Binder substitutions at the RecX interface

An arginine at the end of a helix, with another arginine right after it, marked this site on the regulatory protein RecX from Gammaproteobacteria. The binder was an 82-residue minibinder that laid a long first helix across the target, followed by a loop and a second helix. All structures and all shifts in binding described here were computed, and none was checked by experiment.

Target sequence: MNKAILHCSVGILSRREHSYEELMQKLKFRQHSEDEITPVLEFLIKKKYLSDQRFAESLFGSRLNKGYGWLYISNELEQKGVCDTIIVELSKNQQIDWYLQAELAYNKRFGESTIKDQKDKLKRIRFMQSRGFSSDEIMILIKYTHSD

Starting binder: SASKEPDLSPEEQEQVRQQARKQNKDILNKFLRQIAKQREELLKVFKELSEKGVGKENEDIDVKEDDKEDDKNIEELLKEEQ

A model of the two together, with the target as the first chain:
């Protein structure tokens, strides 16, 4: 097992959680070969210093606090190499009210400003879609912010 | 104005929103505490490896990639909890 890679990896992980894939990429950027990296990452998993589960929970908390929806968060976790079993379990365990989350994100961006016209309405819908909220979450929110 | 279910007052609506913000912050803070605990443990391991000559070619372990937001959030959390 390459001890220089181990030393570097422990330093990286001491700053924050990483997924397996993210740490692999950081070590490859430092010009280490994948063949030498892999045994180190397996050792770190065995020691519980590297965990896709903890990484997923960390990313989830960070994105939730920044006003993102589930579609965005789940896609980012997939792109970081987190397996579907972890993503599904995370969704079940956190029990977030995604309709309320959408309202929080909407209010942070648009505040109390009323929708002025159809063009503004579509702009607001597009913003909410880009944040990863579902059509149902957006539609209910937009209906309630229009004084009917 | 009324639908199939009663509407919350403006004060009740704000209470619901503040509770959701608190829930989001509690989730984030839980993971920031986990990161801080891991940091403490792994820095001890890192120091031991350095002192025993493991990783003899000291590579620059200062990760220059931008993870600065988490560092600031952890620092703020730890200061508020003292």
């Amino acid at each position: 097992m390459n001890k220089a890679i181990l030393h570097c990896s422990v330093g990286i992980l001491s700053r924050r959680e990483h997924s397996y894939e993210e740490l692999m990429q950081k070590l490859k950027f430092r010009q280490h070969s994948e063949d030498e990296i892999t045994p180190v990452l397996e050792f770190l998993i065995k020691k519980k210093y590297l965990s896709d589960q903890r990484f997923a929970e960390s990313l989830f908390g960070s994105r939730l606090n920044k006003g993102y929806g589930w579609l965005y968060i789940s896609n980012e976790l997939e792109q970081k190499g987190v397996c579907d079993t972890i993503i599904v379990e995370l969704s079940k365990n956190q029990q977030i009210d995604w309709y309320l989350q959408a309202e929080l994100a909407y209010n942070k961006r648009f505040g109390e400003s009323t929708i002025k016209d159809q063009k503004d309405k579509l702009k607001r819908i597009r913003f909410m879609q880009s944040r990863g909220f579902s059509s149902d979450e957006i539609m209910i929110l937009i209906k309630y912010t229009h004084s009917d | 104005s009324a639908s199939k279910e009663p509407d919350l007052s403006p004060e009740e609506q704000e209470q619901v929103r503040q509770q959701a913000r608190k829930q989001n912050k509690d989730i984030l803070n839980k993971f920031l505490r986990q990161i801080a605990k891991q940091r403490e443990e792994l820095l001890k391991v890192f120091k031991e490896l350095s002192e025993k000559g493991v990783g003899k070619e000291n590579e620059d372990i200062d990760v220059k990639e931008d993870d600065k937001e988490d560092d600031k959030n952890i620092e703020e959390l730890l200061k508020e909890e003292q």

Substitutions always refer to the binder. Each mutant was compared with the parent sequence, meaning the best design up to that point.

The first mutant combined G55F, D60R and E69Q. In the binder's loop, G55 had grazed target A4 and H7, and the D60 backbone had hydrogen bonded to target R30, while E69 in the second helix had formed a salt bridge with target K66. It would seem that the set left predicted affinity where it was, and it was not kept. The binder adopted a different pose, with F55 against target H7 and V10, R60 without a lasting partner and the salt bridge gone. New hydrophobic contact may have offset the polar losses.

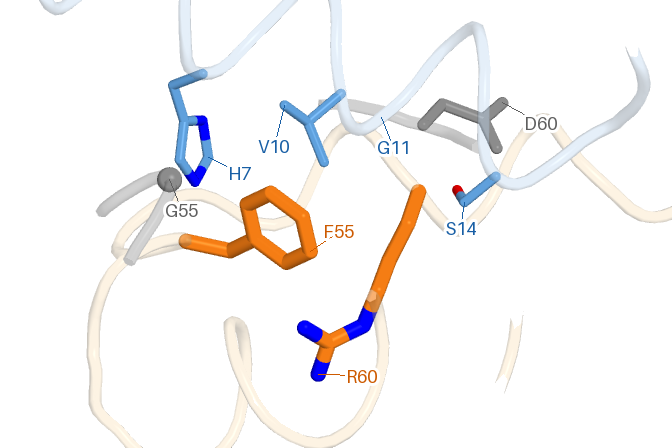
G55F and D60R near target H7, V10, G11 and S14, with the old binder laid onto the new pose, old side chains gray, new ones orange and target residues blue. In every panel, a dashed line is a polar contact in that particular model; some don't hold up in repeat predictions, and the text doesn't count them.

F31Y added a hydroxyl to a first-helix ring that had rested against target E57 and S58. This variant had higher predicted affinity and became the parent sequence. The tyrosine lay against target S58 and S62. A ring with a polar tip plausibly suited this serine-lined surface better than a purely hydrophobic one.

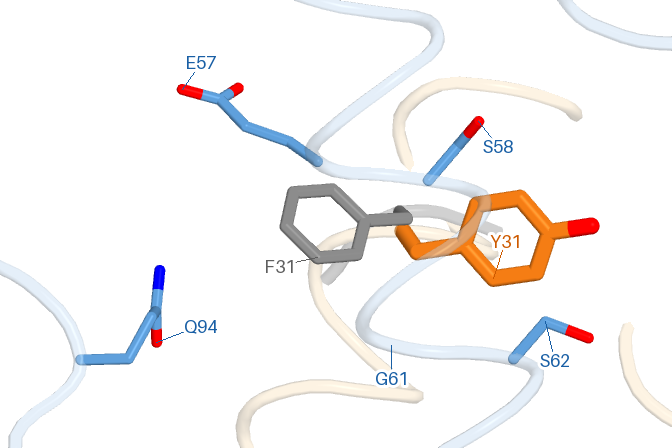
F31Y with target E57, S58, G61, S62 and Q94.

K4V replaced a lysine in the binder's N-terminal tail that had no settled contact. For binding, the substitution was predicted to be inconsequential, and it was set aside. The valine only brushed target Y99, E103 and Y144, probably too lightly to matter.

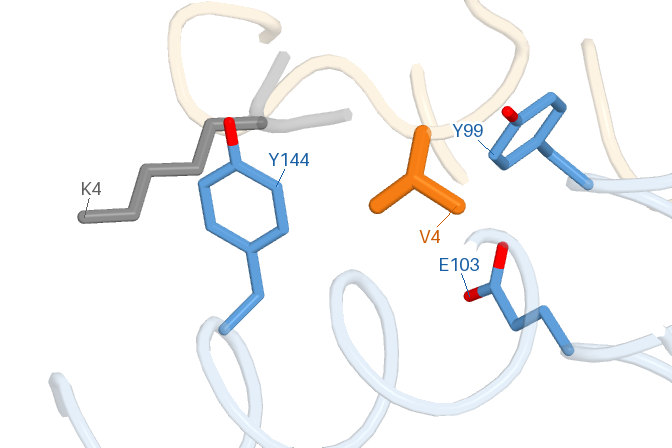
K4V with target Y99, E103 and Y144, the old binder laid onto the new pose.

I35Q changed a first-helix residue that had only skimmed target R15 and R16, the paired arginines. It would seem that this raised predicted affinity, and it was carried forward. The glutamine hydrogen bonded to the backbone of target R15 and leaned on R16, so its amide probably used a polar partner that isoleucine could not.

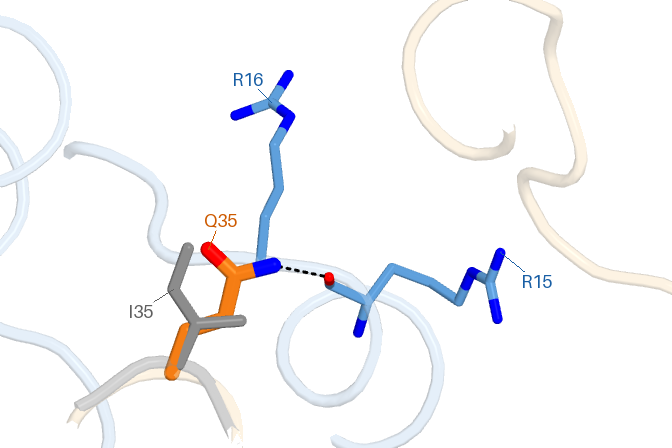
I35Q with target R15 and R16.

L42N altered a first-helix leucine that had nestled among target V10, L13, S14 and Y49. The variant's computed affinity was lower than that of the parent sequence, so leucine stayed. Asparagine remained against target L13 and S14 and hydrogen bonded to the L13 backbone, but gave up V10 and Y49. Binder Q38 and E41 also lost their hold on target Y49. New hydrogen bonds apparently could not repay the loss of hydrophobic packing.

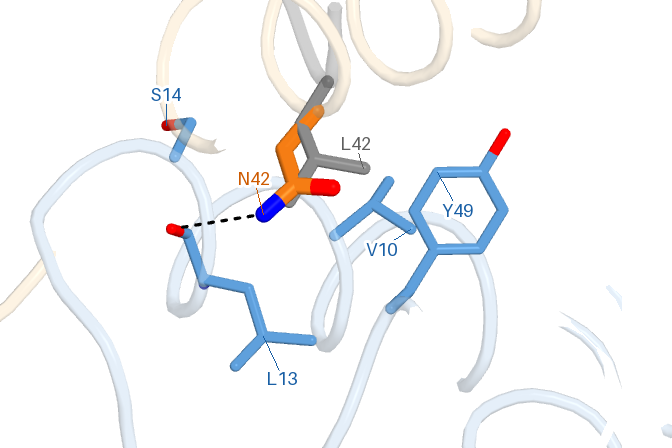
L42N with target V10, L13, S14 and Y49.

K4V came up again, now alongside Q35, with the tail lysine still lacking a regular partner. For modelled binding it was again inconsequential, and the parent sequence stood. This time the valine grazed target E103 and I140, suggesting a tail with no fixed resting place.

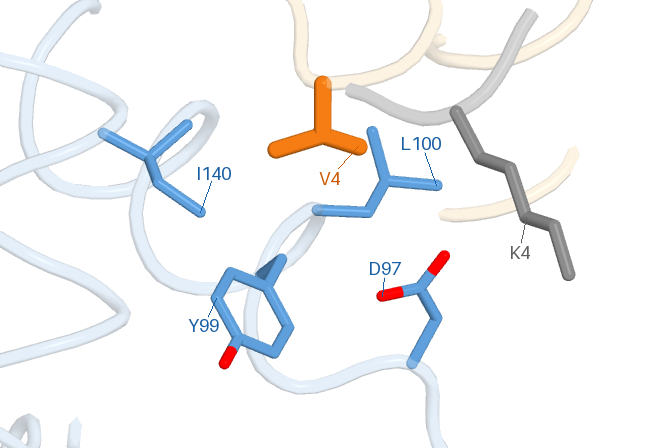
K4V with target D97, Y99, L100 and I140, the old binder laid onto the new pose.

Q35I, K64D and D67S came together. Binder Q35 had engaged target R15 and R16, K64 in the loop had no stable contact, and D67 in the second helix had formed a salt bridge with target R16. It would seem that the combination left predicted affinity higher, and all three were kept. D64 formed salt bridges with target R16 and K26, despite the like charge of target E22 nearby. S67 settled against target R15, while I35 lost the hydrogen bond. Since glutamine had earlier beaten isoleucine, the acid at 64 was a likelier source of the gain than the reversion, though this mutant did not isolate it.

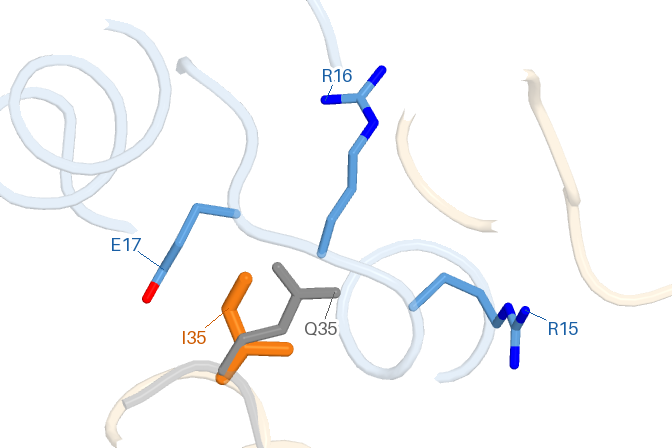
Q35I with target R15, R16 and E17.

R17A, L42N and S50F all fell in the first helix. R17 had paired with target E103 and touched L104, L42 had filled its patch around target V10 and Y49, and S50 had hydrogen bonded to target H7. The variant came out lower in predicted affinity and was dropped. A17 and F50 made only glancing contacts, N42 again bonded to the target L13 backbone, and the links from binder Q38 and E41 to target Y49 again broke. L42N had been unfavorable alone, so the cost of the other two remained unclear.

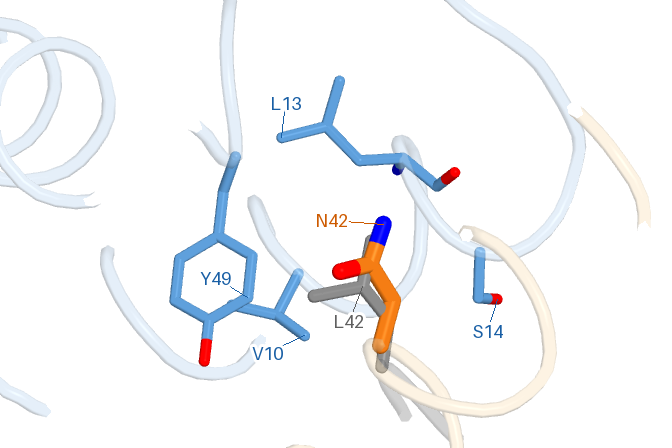
L42N with target V10, L13, S14 and Y49.

K56S, D62P and D71E followed. In the loop, K56 had brushed target H7, and D62 had touched target I12 and formed a salt bridge with K26. D71 in the second helix had paired with target R15. For binding, the set was computed to be inconsequential and was not retained. S56 stayed peripheral, E71 preserved the salt bridge, and P62 only grazed target R30. Binder I61 picked up target I12, perhaps making up for what D62 had provided.

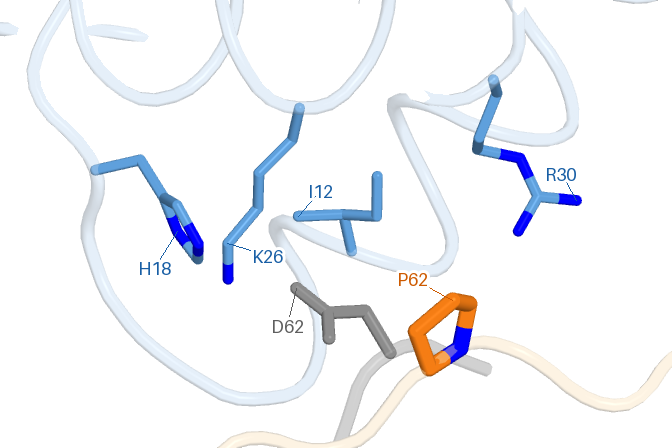
D62P with target I12, H18, K26 and R30.

Another mutant joined N24P and R39K with D62P. In the first helix, N24 had touched target L64 and hydrogen bonded to Q101, and R39 had bonded to the backbone of target S14 and R15. D62 had held target I12 and K26. It would seem that these changes lowered predicted affinity, and they were discarded. K39 kept the backbone bonds and P62 again skimmed target R30. P24 retained target L64 but lost Q101, and binder V16 and R17 slipped off target L100 and L104. Proline lacks the backbone NH that a helix relies on, making N24P the likeliest cause, although it was not tested alone.

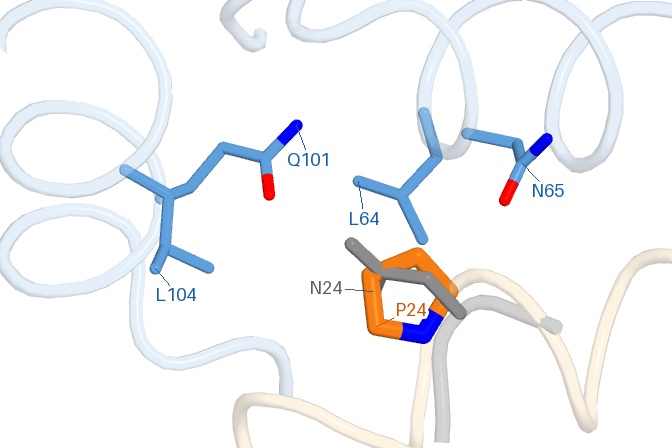
N24P with target L64, N65, Q101 and L104.

Q38R replaced a first-helix glutamine that had hydrogen bonded to target R54 and the Y49 backbone. The variant's expected affinity was similar to that of the parent sequence, which stayed unchanged. Arginine formed a salt bridge with target E17 and bonded to the target K48 backbone, but also lay against the positive target R54. Attraction and repulsion may have roughly cancelled.

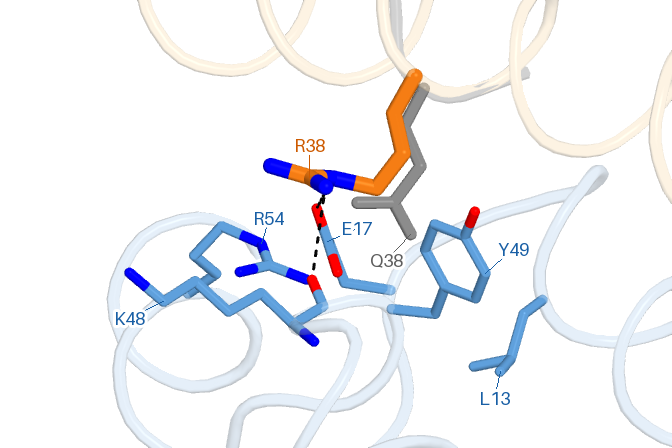
Q38R with target L13, E17, K48, Y49 and R54.

K4V and D62P were then combined with D70V. K4 had grazed target Y144, D62 had held target I12 and K26, and D70 in the second helix had just reached target R16. For binding, the combination was predicted to be beneficial, and it became the parent sequence. V4 had no lasting contact, P62 skimmed target R30, and V70 brushed target R15 and R16, none of which explained the gain. Elsewhere, binder L28 met target G61, and binder Y31 touched target E57 and hydrogen bonded to Q94. The long helix may have seated better, but no single substitution could be credited.

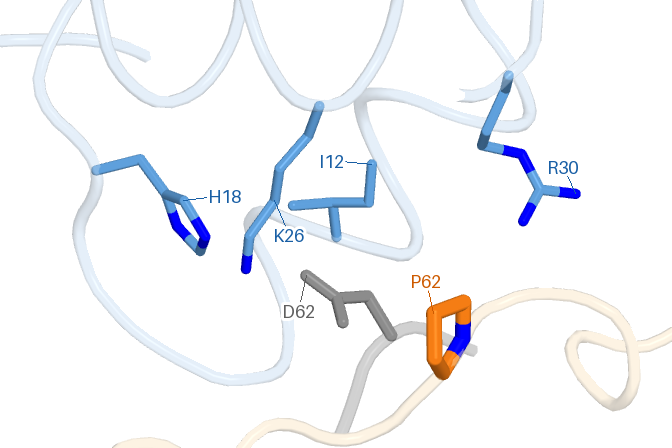
D62P with target I12, H18, K26 and R30.

A2L enlarged a tail residue that had no consistent partner. It would seem that this left modelled affinity where it was, so alanine remained. The leucine lay against target Y106, L141 and T145, and its backbone bonded to target N107. The cost of ordering a flexible tail may have consumed what these contacts offered.

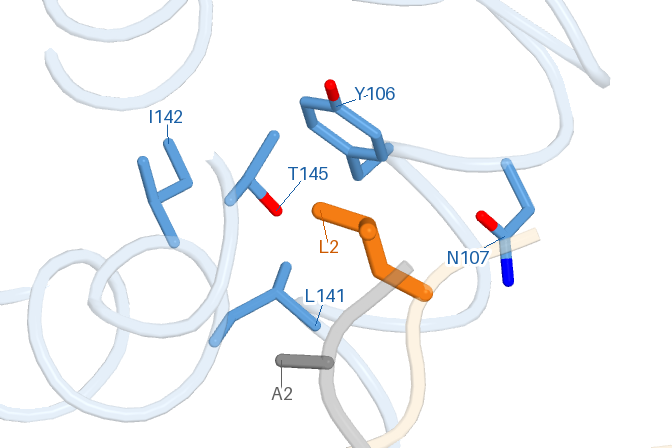
A2L with target Y106, N107, L141, I142 and T145, the old binder laid onto the new pose.

N24V removed the first-helix amide that had touched target L64 and bonded to Q101. This variant was similar to the parent sequence in predicted affinity and was not adopted. Valine rested against target L64 and N65. The hydrogen bond thus seemed replaceable, which fitted the idea that any harm from proline here had come through the backbone.

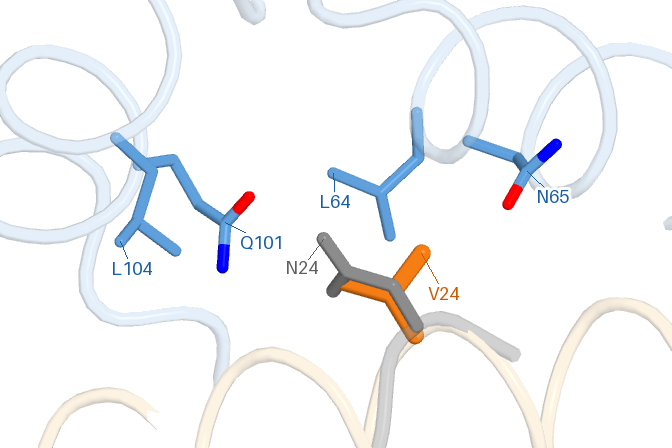
N24V with target L64, N65, Q101 and L104.

R17S, Y31F and D64N were made together. In the first helix, R17 had paired with target E103, and Y31 had lain on target E57 and S58 while bonding to Q94. D64 in the loop had bridged target R16 and K26. For binding, the set was predicted to be very harmful, and it was rejected. S17 and N64 lost the salt bridges, only grazing target L104 and K26 respectively. F31 sat against target S58, G61 and S62 with no hydroxyl to offer. The large drop probably reflected several polar losses adding up, in unknown shares.

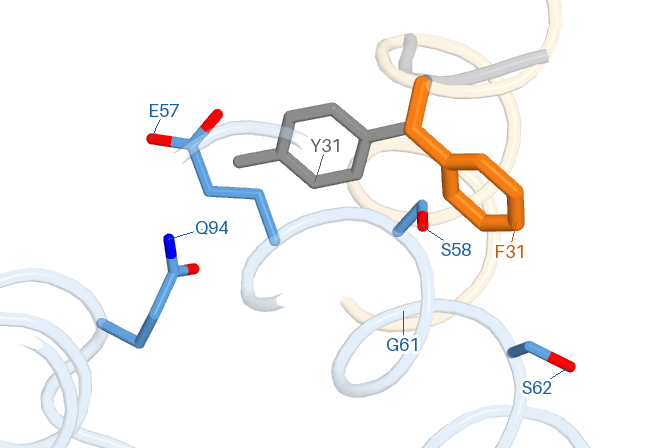
Y31F with target E57, S58, G61, S62 and Q94.

K25E reversed the charge of a first-helix residue in faint contact with target N65. It would seem that computed affinity stayed where it was, and lysine was retained. Glutamate made the same faint contact, so the charge at this edge position probably mattered little.

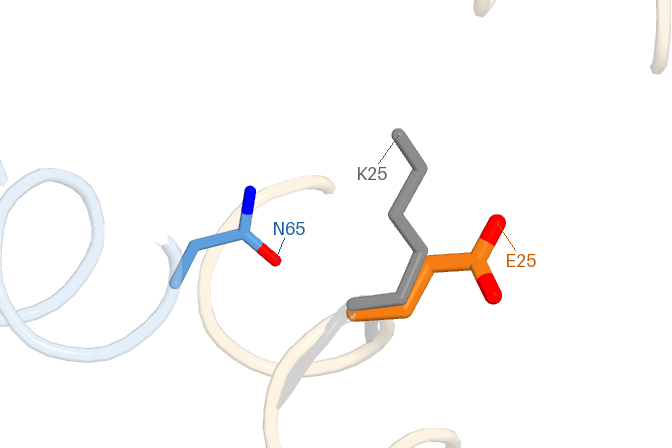
K25E with target N65.

D64Y by itself replaced the loop aspartate that had paired with target R16 and K26. The variant had lower predicted affinity than the parent sequence and was dropped. Tyrosine lay against target I12 and K26 but could form no salt bridge, and binder D66 also lost its pairing with target R63. This was the most direct sign that position 64 favored negative charge over bulk.

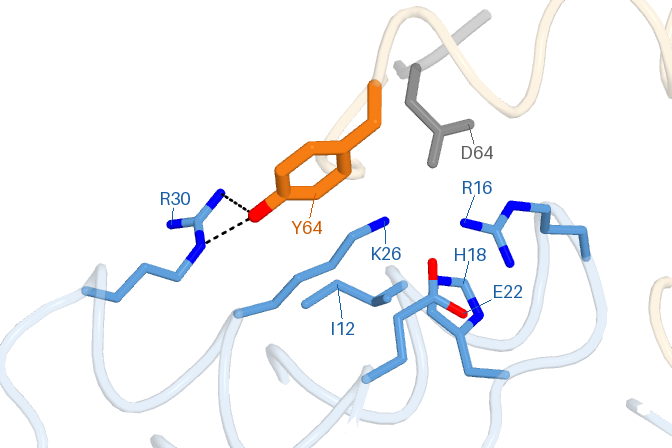
D64Y with target I12, R16, H18, E22, K26 and R30.

V63W enlarged a loop residue that had leaned on target R15. For binding, it was expected to be inconsequential, and valine stayed. Tryptophan leaned on the same arginine, and its extra surface apparently found nothing more to hold.

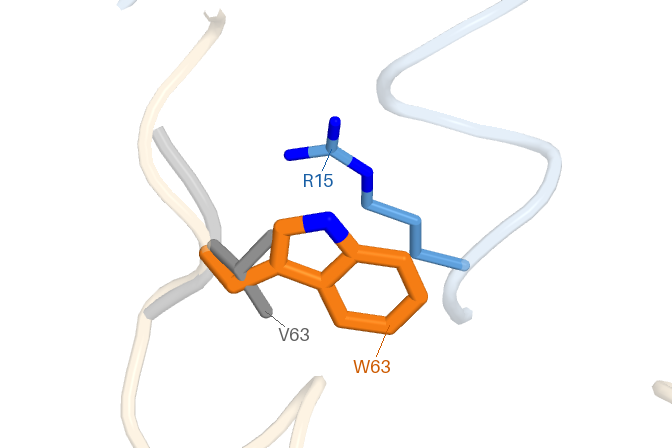
V63W with target R15.

The best design overall was the parent sequence established by K4V, D62P and D70V. It also carried F31Y, K64D and D67S, with position 35 back at isoleucine. Its predicted binding was far better than that of the starting binder, and its interface was modelled with confidence.

Final binder: SASVEPDLSPEEQEQVRQQARKQNKDILNKYLRQIAKQREELLKVFKELSEKGVGKENEDIPVDEDSKEVDKNIEELLKEEQ

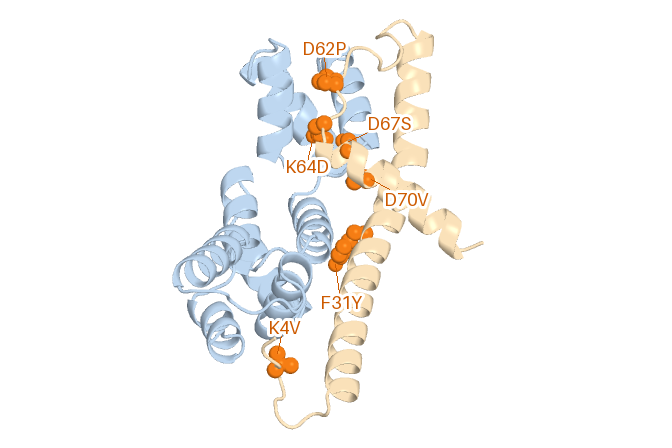
The whole final complex, with the target pale blue, the binder pale orange and side chains that differ from the start shown as orange spheres.

Taken together, the predictions favored an unbroken long helix with hydrophobic side chains along the target's N-terminal helix. Binder L42, among target V10, L13, S14 and Y49, had the strongest support, while V45, F46 and L49 extended that face but were never varied. Position 31 preferred tyrosine to phenylalanine, within reach of target S58 and Q94. Glutamine beat isoleucine at 35 when tested alone, although the best design lacked it. Binder R17 opposite target E103 looked worth keeping, with the caveat that it was only removed alongside other changes.

Around the target's basic cluster, the predictions favored acids, chiefly aspartate at binder position 64 between target R16 and K26, with either acid at 71 able to pair with target R15. The things to avoid were a small polar residue at 42, loss of the charge at 64 and, probably, proline within the long helix. Extra hydrophobic contact in the tail or extra bulk at 63 brought no predicted benefit alone.